Shaping a minibinder against a nuclear transport factor 2 family protein

A binder at this site had to cover aromatic and aliphatic side chains while accommodating the acidic, basic and neutral polar groups scattered around them. Burying the former is generally favorable, whereas burying the latter without a partner is costly. The target was a nuclear transport factor 2 family protein from Longimonas sp., possibly a single domain of it, and the binder had 75 residues. Binding was never measured; all structures and outcomes came from structure prediction.

Target sequence: MHTLTQFAATLCSMALLLSFALTTPVKGQPIPEGVSAADAATPEAAQVLTAVDALFDAMRNRDGDAARAVLHPDARMTVVRADADTALPDVQTTDGFVDALESGDTPWNEPYFDPEVRIDGDLAHVWMFFQFYEGDTFSHCGSNSIQLLHDSNVWRITFIAYTHRTTDCRRE

Starting binder sequence: MKRIDDAIEVIEGMPEDLREELERIAEETLEYAEENDLDEDEAAEYMIEQLHELARTDPKFDPMELAHIISILKR

A model of the two together, with the target as the first chain:
Amino acid sequence: MHTLTQFAATLCSMALLLSFALTTPVKGQPIPEGVSAADAATPEAAQVLTAVDALFDAMRNRDGDAARAVLHPDARMTVVRADADTALPDVQTTDGFVDALESGDTPWNEPYFDPEVRIDGDLAHVWMFFQFYEGDTFSHCGSNSIQLLHDSNVWRITFIAYTHRTTDCRRE
Amino acid sequence: MKRIDDAIEVIEGMPEDLREELERIAEETLEYAEENDLDEDEAAEYMIEQLHELARTDPKFDPMELAHIISILKR
Repeated sequence: MHTLTQFAATLCSMALLLSFALTTPVKGQPIPEGVSAADAATPEAAQVLTAVDALFDAMRNRDGDAARAVLHPDARMTVVRADADTALPDVQTTDGFVDALESGDTPWNEPYFDPEVRIDGDLAHVWMFFQFYEGDTFSHCGSNSIQLLHDSNVWRITFIAYTHRTTDCRRE
Repeated sequence: MKRIDDAIEVIEGMPEDLREELERIAEETLEYAEENDLDEDEAAEYMIEQLHELARTDPKFDPMELAHIISILKR
């Protein structure tokens, strides 16, 4: 083999590596998959996370009927803010959430990570880190605190409190 | 305009750092509607467009909270 041929092959390999680096994903690439009920440590945790997954699927599809299937009719949802001037948090109802969910067509994509599921009989709680995307566009991240009740063989969400930030979102 | 007045009522319940900008958008919408003889549907659509722009450009606003206001304007 000629020395020139070996150098040419080496340069071609380096060019291919540079080509891969130049083709790395840019803003707007596929959303991280996150985890789901399929990743749960126990069957009981999987049942709880199935309700959470169903809500996030309803958000992705902007499907109010699907959201109502897993939200308790008296559910409450709020963003947690550190504004000391506010006497009461701004609190959404199931109807308010469904109205907001149906108000547009852009998918709400909420992958979540590191879920912690706690269950005592008919009560469950889930804590997780999430990211939120409007379609493919990153919006924010935070933590969800999700309360669920088990009634008639169904887990339903009764309360969601979440935080909202644009830093420390596991995207750097 | 009832839907815009209802949206303003929701905005007035929000924290001060969010409320000021949203109140400004509502006031600008009402002024623009009067200046251009817009009906309620046209005025609501103008305000919805401004709220979508906020959701895209200002990281302090939560898209889900803005979508609640938008749902009122679409009633």

In the starting model, the binder's fourth helix formed most of the interface. Its P63, M64 and A67 lay against target F132, Y162, W108 and A100, while its E65, H68 and K74 made polar contacts. A script chose the mutations, each time applying them to the best design so far.

The first design carried H68N, and in silico its affinity declined relative to the start. The histidine, in the fourth helix, had rested against target Q92 and hydrogen-bonded to it. The shorter asparagine only grazed target Q92, G96 and A100, apparently finding no replacement partner in this setting.

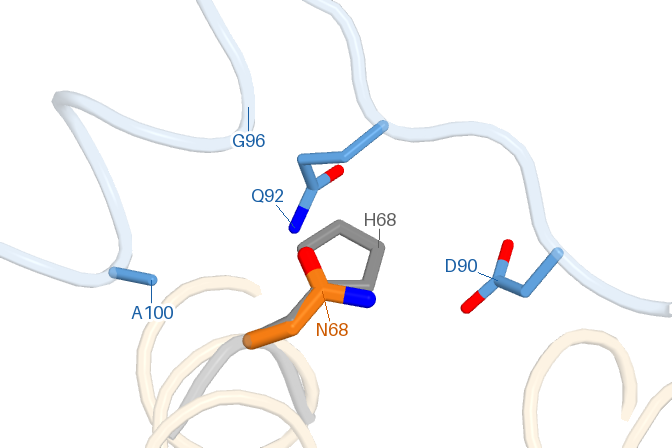
H68N near target D90, Q92, G96 and A100, with the old side chain gray, the new one orange and target residues blue. Dashes in these pictures mark polar contacts in a single prediction; the text counts only contacts that most of the models share.

Introduced together, H68N+K74F produced a predicted loss in binding. The bond to target Q92 again disappeared. Near the end of the same helix, phenylalanine exchanged the lysine's hydrogen bond to the backbone of target S103 for packing against target D99, E102 and S103. The binder shifted, gaining a bond from its H52 to target S103 but drawing its A67 away from target A100 and W108.

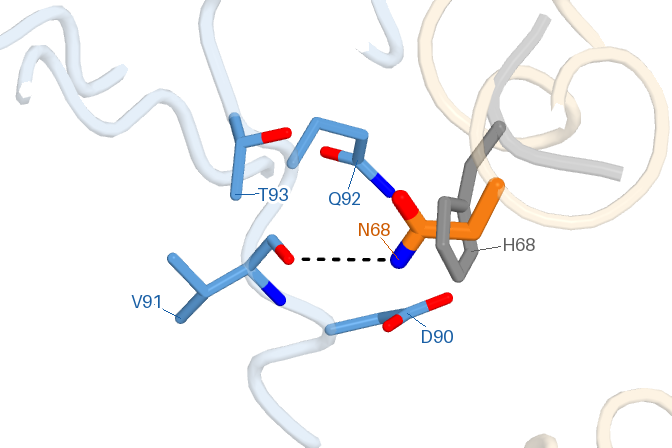
H68N near target D90, V91, Q92 and T93, with the old binder laid onto the new pose.

For K60Q, the model indicated essentially unaltered binding. This loop lysine had scarcely reached target R81 and H164. The glutamine variant formed a backbone hydrogen bond with target R81, to no evident benefit.

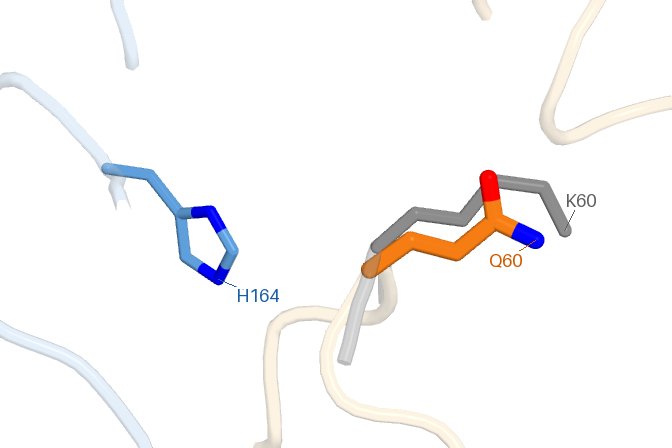
K60Q beside target H164.

In the K60Q+K74F variant, the binder's predicted hold on the target was weaker. Binder Q60 kept that backbone bond and F74 lay against target D99, E102 and S103, but the pose moved, separating binder M64 and A67 from target W108. Since K60Q alone had been neutral, the phenylalanine was the likelier liability in this background.

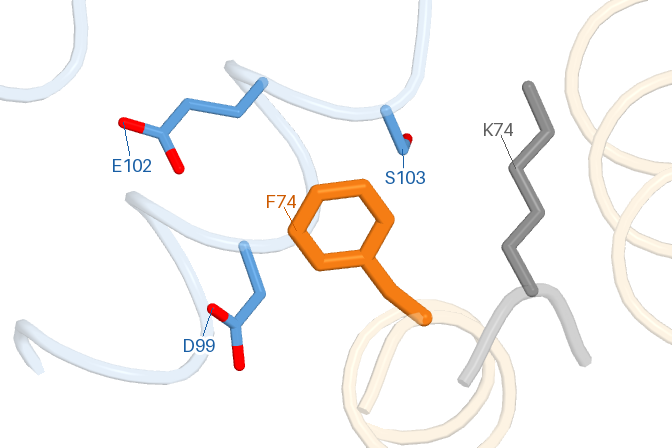
K74F beside target D99, E102 and S103.

Following D17E+E65Q, the target was expected to be bound about as well as by the start. Binder D17, in the second helix, had been close to the like charge of target D83, which the glutamate hardly touched. Binder E65 had formed a salt bridge with target R81 while lying near the acidic target D90. Neutral glutamine hydrogen-bonded to both and contacted target V79, so relief from repulsion may have offset the lost bridge.

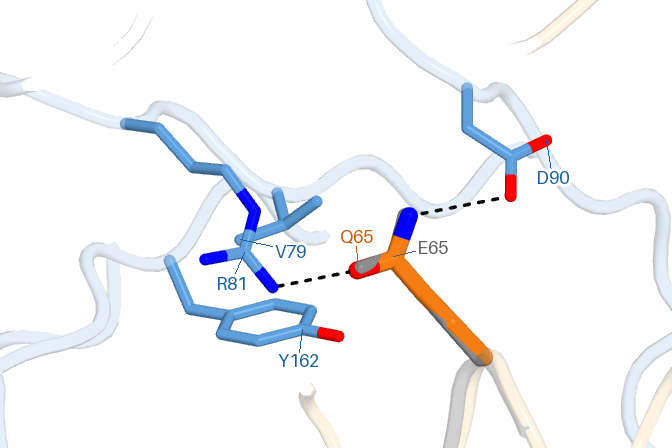
E65Q among target V79, R81, D90 and Y162.

Computed affinity fell with D62N+M64S. Just before the fourth helix, N62 preserved the aspartate's hydrogen bond to target Y162, though not its packing there. Serine at 64 bonded to the same tyrosine and still touched target W108, but lacked the methionine's packing against target F132 and Y162. Binder H68 also lost its bond to target Q92. Reduced cover of the aromatic rings was a plausible cause, although the mutations were not separated.

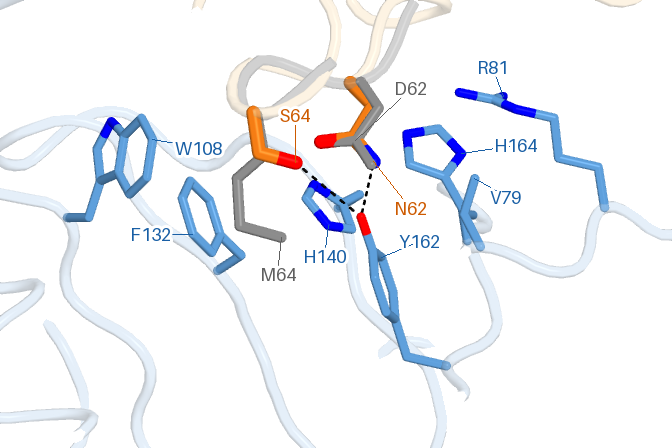
D62N+M64S among target V79, R81, W108, F132, H140, Y162 and H164.

The pair L18I+P63Q produced a large predicted loss in binding. Binder L18, in the second helix, had leaned on target R81, and P63 on target F132 and E134. The variant could not be placed reliably, so its contacts were unknown. Proline suits the start of a helix and offers a compact nonpolar face, which glutamine may have failed to replace.

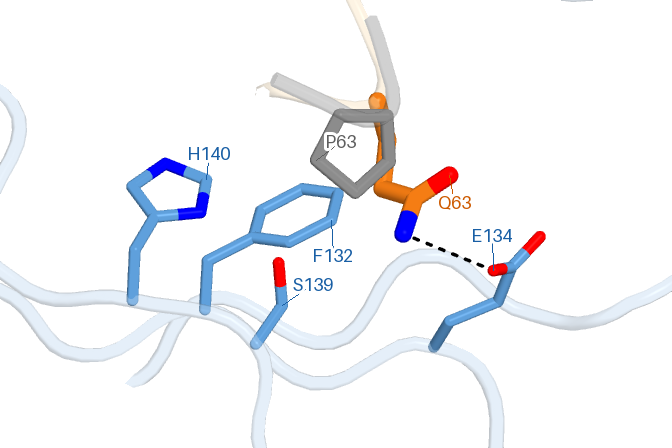
P63Q near target F132, E134, S139 and H140.

The model output for E65Q+K74F was improved binding, and this became the best design so far. Binder Q65 gave up the salt bridge and the repulsion from target D90, resting instead on target V79, while F74 covered target D99, E102 and S103. In the shifted pose, binder D17 formed a salt bridge with target R81, H52 bonded to target S103 and P59 to target H164 through the backbone, although M64 left target W108 and F132. Neither mutation had brought a gain in earlier pairings, suggesting that the benefit depended on their combination.

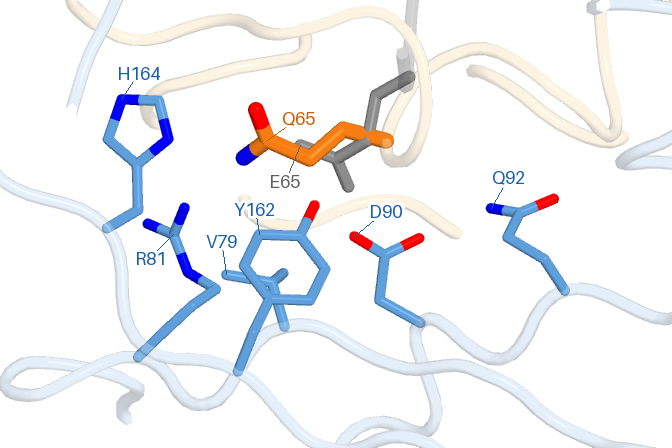
E65Q among target V79, R81, D90, Q92, Y162 and H164.

With H52F+R75K added to this design, the modelled hold was weaker. The terminal lysine retained the arginine's salt bridge to target D99 and avoided its proximity to target R68. In the third helix, F52 reached target W108 but could not reproduce the histidine's hydrogen bond to target S103, which seemed the more probable source of the loss.

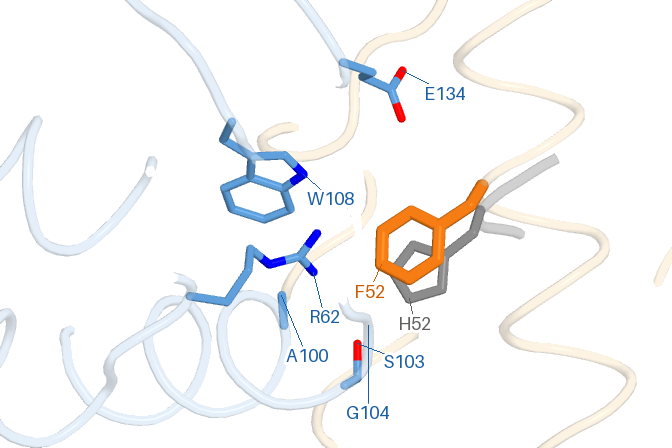
H52F among target R62, A100, S103, G104, W108 and E134.

After P15S, the target was predicted to be bound less well than by the best design so far. The proline, in the loop before the second helix, had nestled against target R81 and L88. Serine merely brushed target D85 and T86, and probably sacrificed both nonpolar contact and loop rigidity.

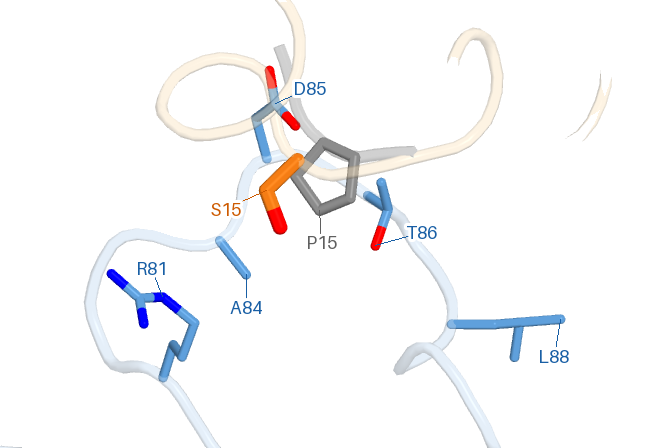
P15S near target R81, A84, D85, T86 and L88.

In silico, the affinity of the Q65F+H68L variant dropped sharply. Phenylalanine made only marginal contact with target V79, where glutamine had packed, and leucine lost the backbone hydrogen bond that position 68 had made with target Q92. Binder D62 also lost a bond to target H164. These hydrophobic side chains appeared poorly suited to the largely polar surroundings.

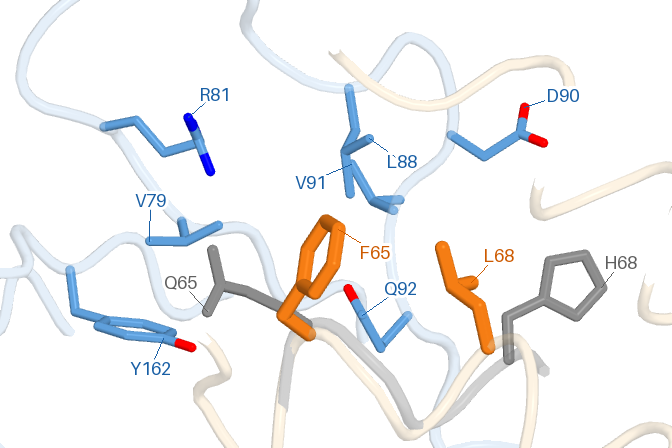
Q65F+H68L among target V79, R81, L88, D90, V91, Q92 and Y162.

Introducing M14K+H68N produced a predicted gain in binding, and both mutations were carried forward. The loop methionine had hardly met target D90, whereas lysine formed a salt bridge with it. Binder N68 kept the backbone bond to target Q92, packed against it and also hydrogen-bonded to target D90, while binder Q65 gained a bond to target R81. H68N had been unfavorable in the starting background, so its value here may have depended on the altered pose or the new lysine.

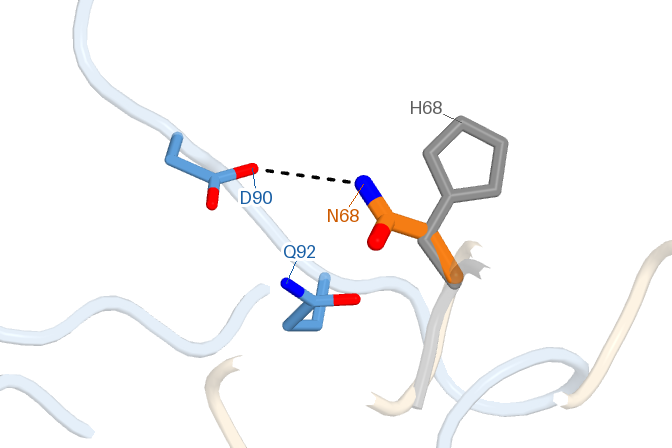
H68N beside target D90 and Q92, with the old binder laid onto the new pose.

For K14E+N68S, the model reported impaired binding. Glutamate put a negative charge beside target D90 in place of the salt bridge, and serine retained only the backbone bond to target Q92. Binder P15 and Q65 also lost contact with target R81. The result was consistent with the target aspartate favoring a cation and a hydrogen-bond donor long enough to reach it.

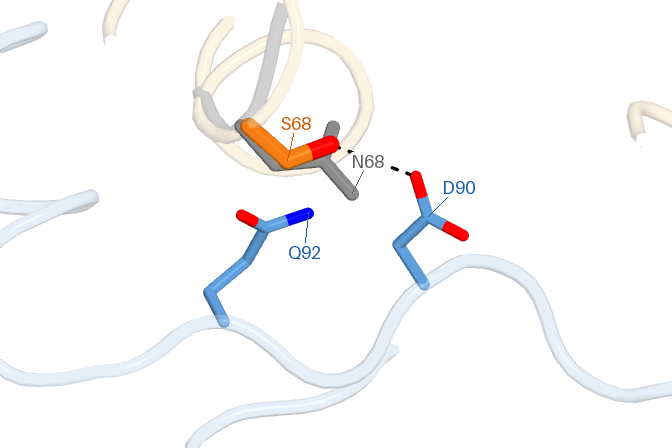
N68S beside target D90 and Q92.

When K60Q was applied to the best design so far, the predicted hold was stronger, and the mutation was retained. Glutamine, like lysine, only skimmed target H164, so its own contacts did not explain the gain. The neighboring binder P59 newly met target S139 and T166, hinting at an indirect adjustment of the loop that had not been seen in the starting background.

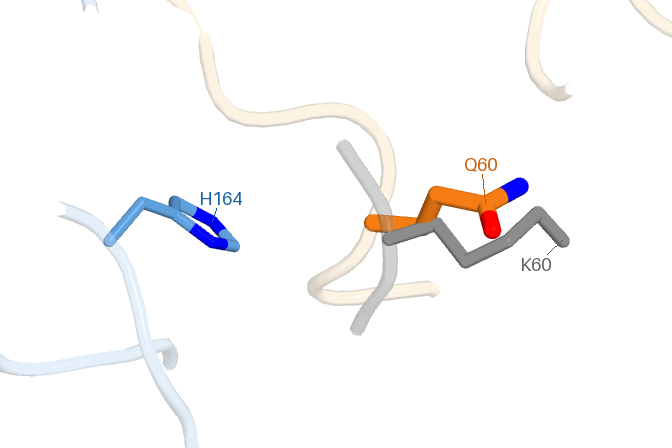
K60Q next to target H164.

Following M64K+F74R, the target was expected to be bound far less well. Binder M64 had sat among target M77, Q92, F97 and Y162. Lysine formed a salt bridge with target E110 and a hydrogen bond with target H140, but left target M77 and Q92 and placed its charge among aromatic rings. Arginine at 74 kept the phenylalanine's neighbors and added a salt bridge to target E102. The cost of burying the lysine may have outweighed these new bonds, though neither mutation was tested alone.

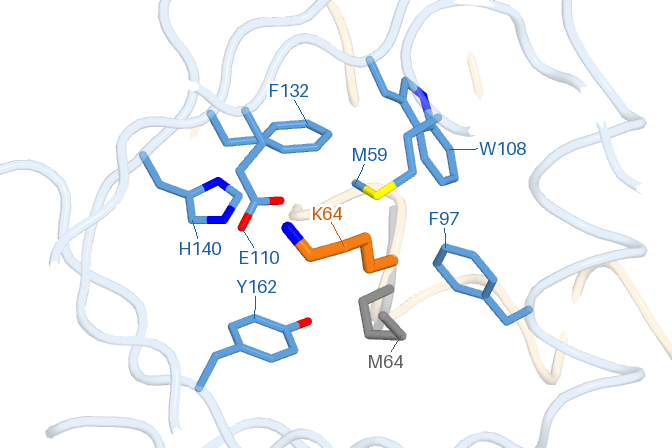
M64K among target M59, F97, W108, E110, F132, H140 and Y162.

Computed affinity fell steeply with A55G+R56H. In the third helix, A55 had made slight contact with target E134, and R56 had lain along target T106 and E134. No dependable model of the complex emerged. Glycine could have destabilized the helix, and histidine lacks arginine's reach, but both explanations remained conjectural.

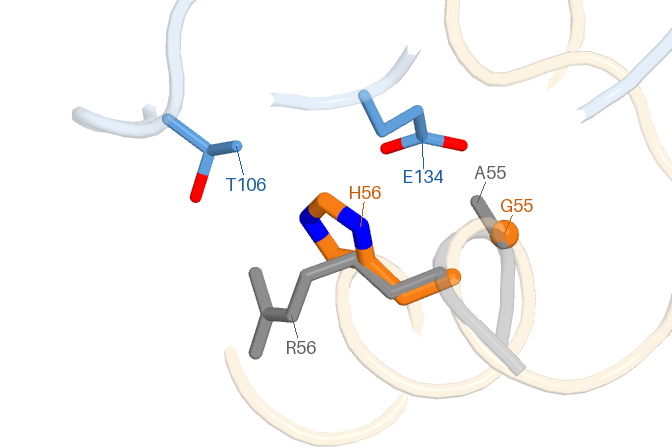
A55G+R56H near target T106 and E134, with the variant laid onto the earlier design's pose.

The combination K14Q+N68T produced a large predicted loss in binding. Glutamine scarcely reached target D90, and threonine hydrogen-bonded to target Q92 but not to D90. Binder P15 and D17 also disengaged from target R81. As with K14E+N68S, losing both partners of the target aspartate appeared to loosen the adjacent contacts.

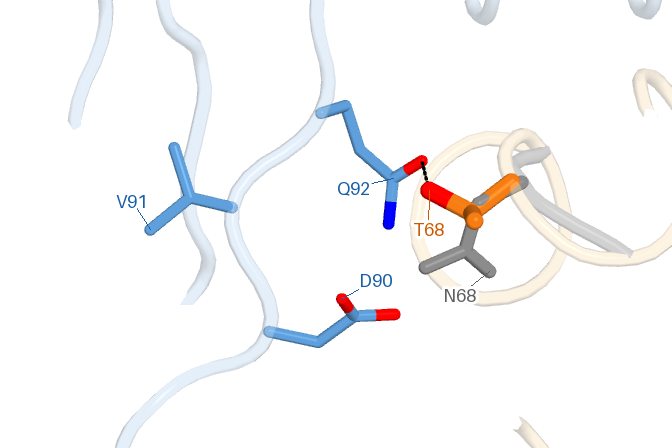
N68T beside target D90, V91 and Q92.

The best design overall carried M14K+K60Q+E65Q+H68N+K74F. It was predicted to bind far better than the start, with a confidently modelled interface.

Final binder sequence: MKRIDDAIEVIEGKPEDLREELERIAEETLEYAEENDLDEDEAAEYMIEQLHELARTDPQFDPMQLANIISILFR

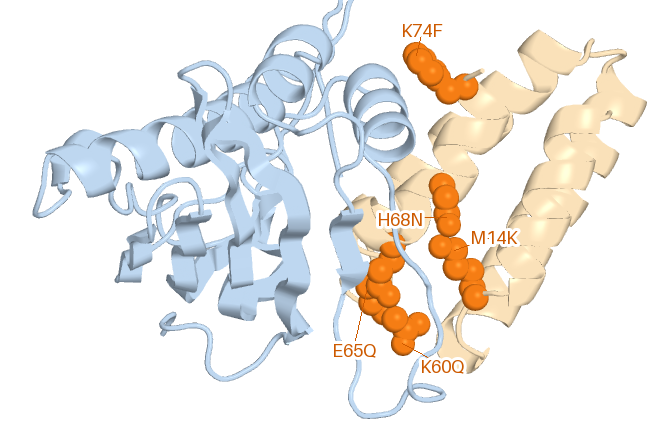
The whole final complex, with the target pale blue, the binder pale orange and the side chains that differ from the start as orange spheres.

Taken together, the predictions favored a nonpolar center bordered by closely matched polar groups. At the center, binder P63 and M64 covered the target's aromatic residues, with binder D62 bonded to target Y162 and H164. On one side, they favored a cation at binder position 14 and asparagine at 68 for target D90 and Q92, and a neutral amide at 65 for target V79 and R81, supported by binder P15 and D17. On the other, they favored a hydrogen-bonding residue at 52 for target S103, an intact A55 and R56 near target E134, and phenylalanine at 74 in combination with Q65. The models argued against serine or lysine at 64, an acidic or neutral residue at 14 paired with a small hydroxyl side chain at 68, hydrophobic residues at both 65 and 68, and changes that removed the prolines at 15 or 63. The preferences for Q60, Q65, N68 and F74 held only in particular backgrounds, so each needed to be judged together with the rest of the interface.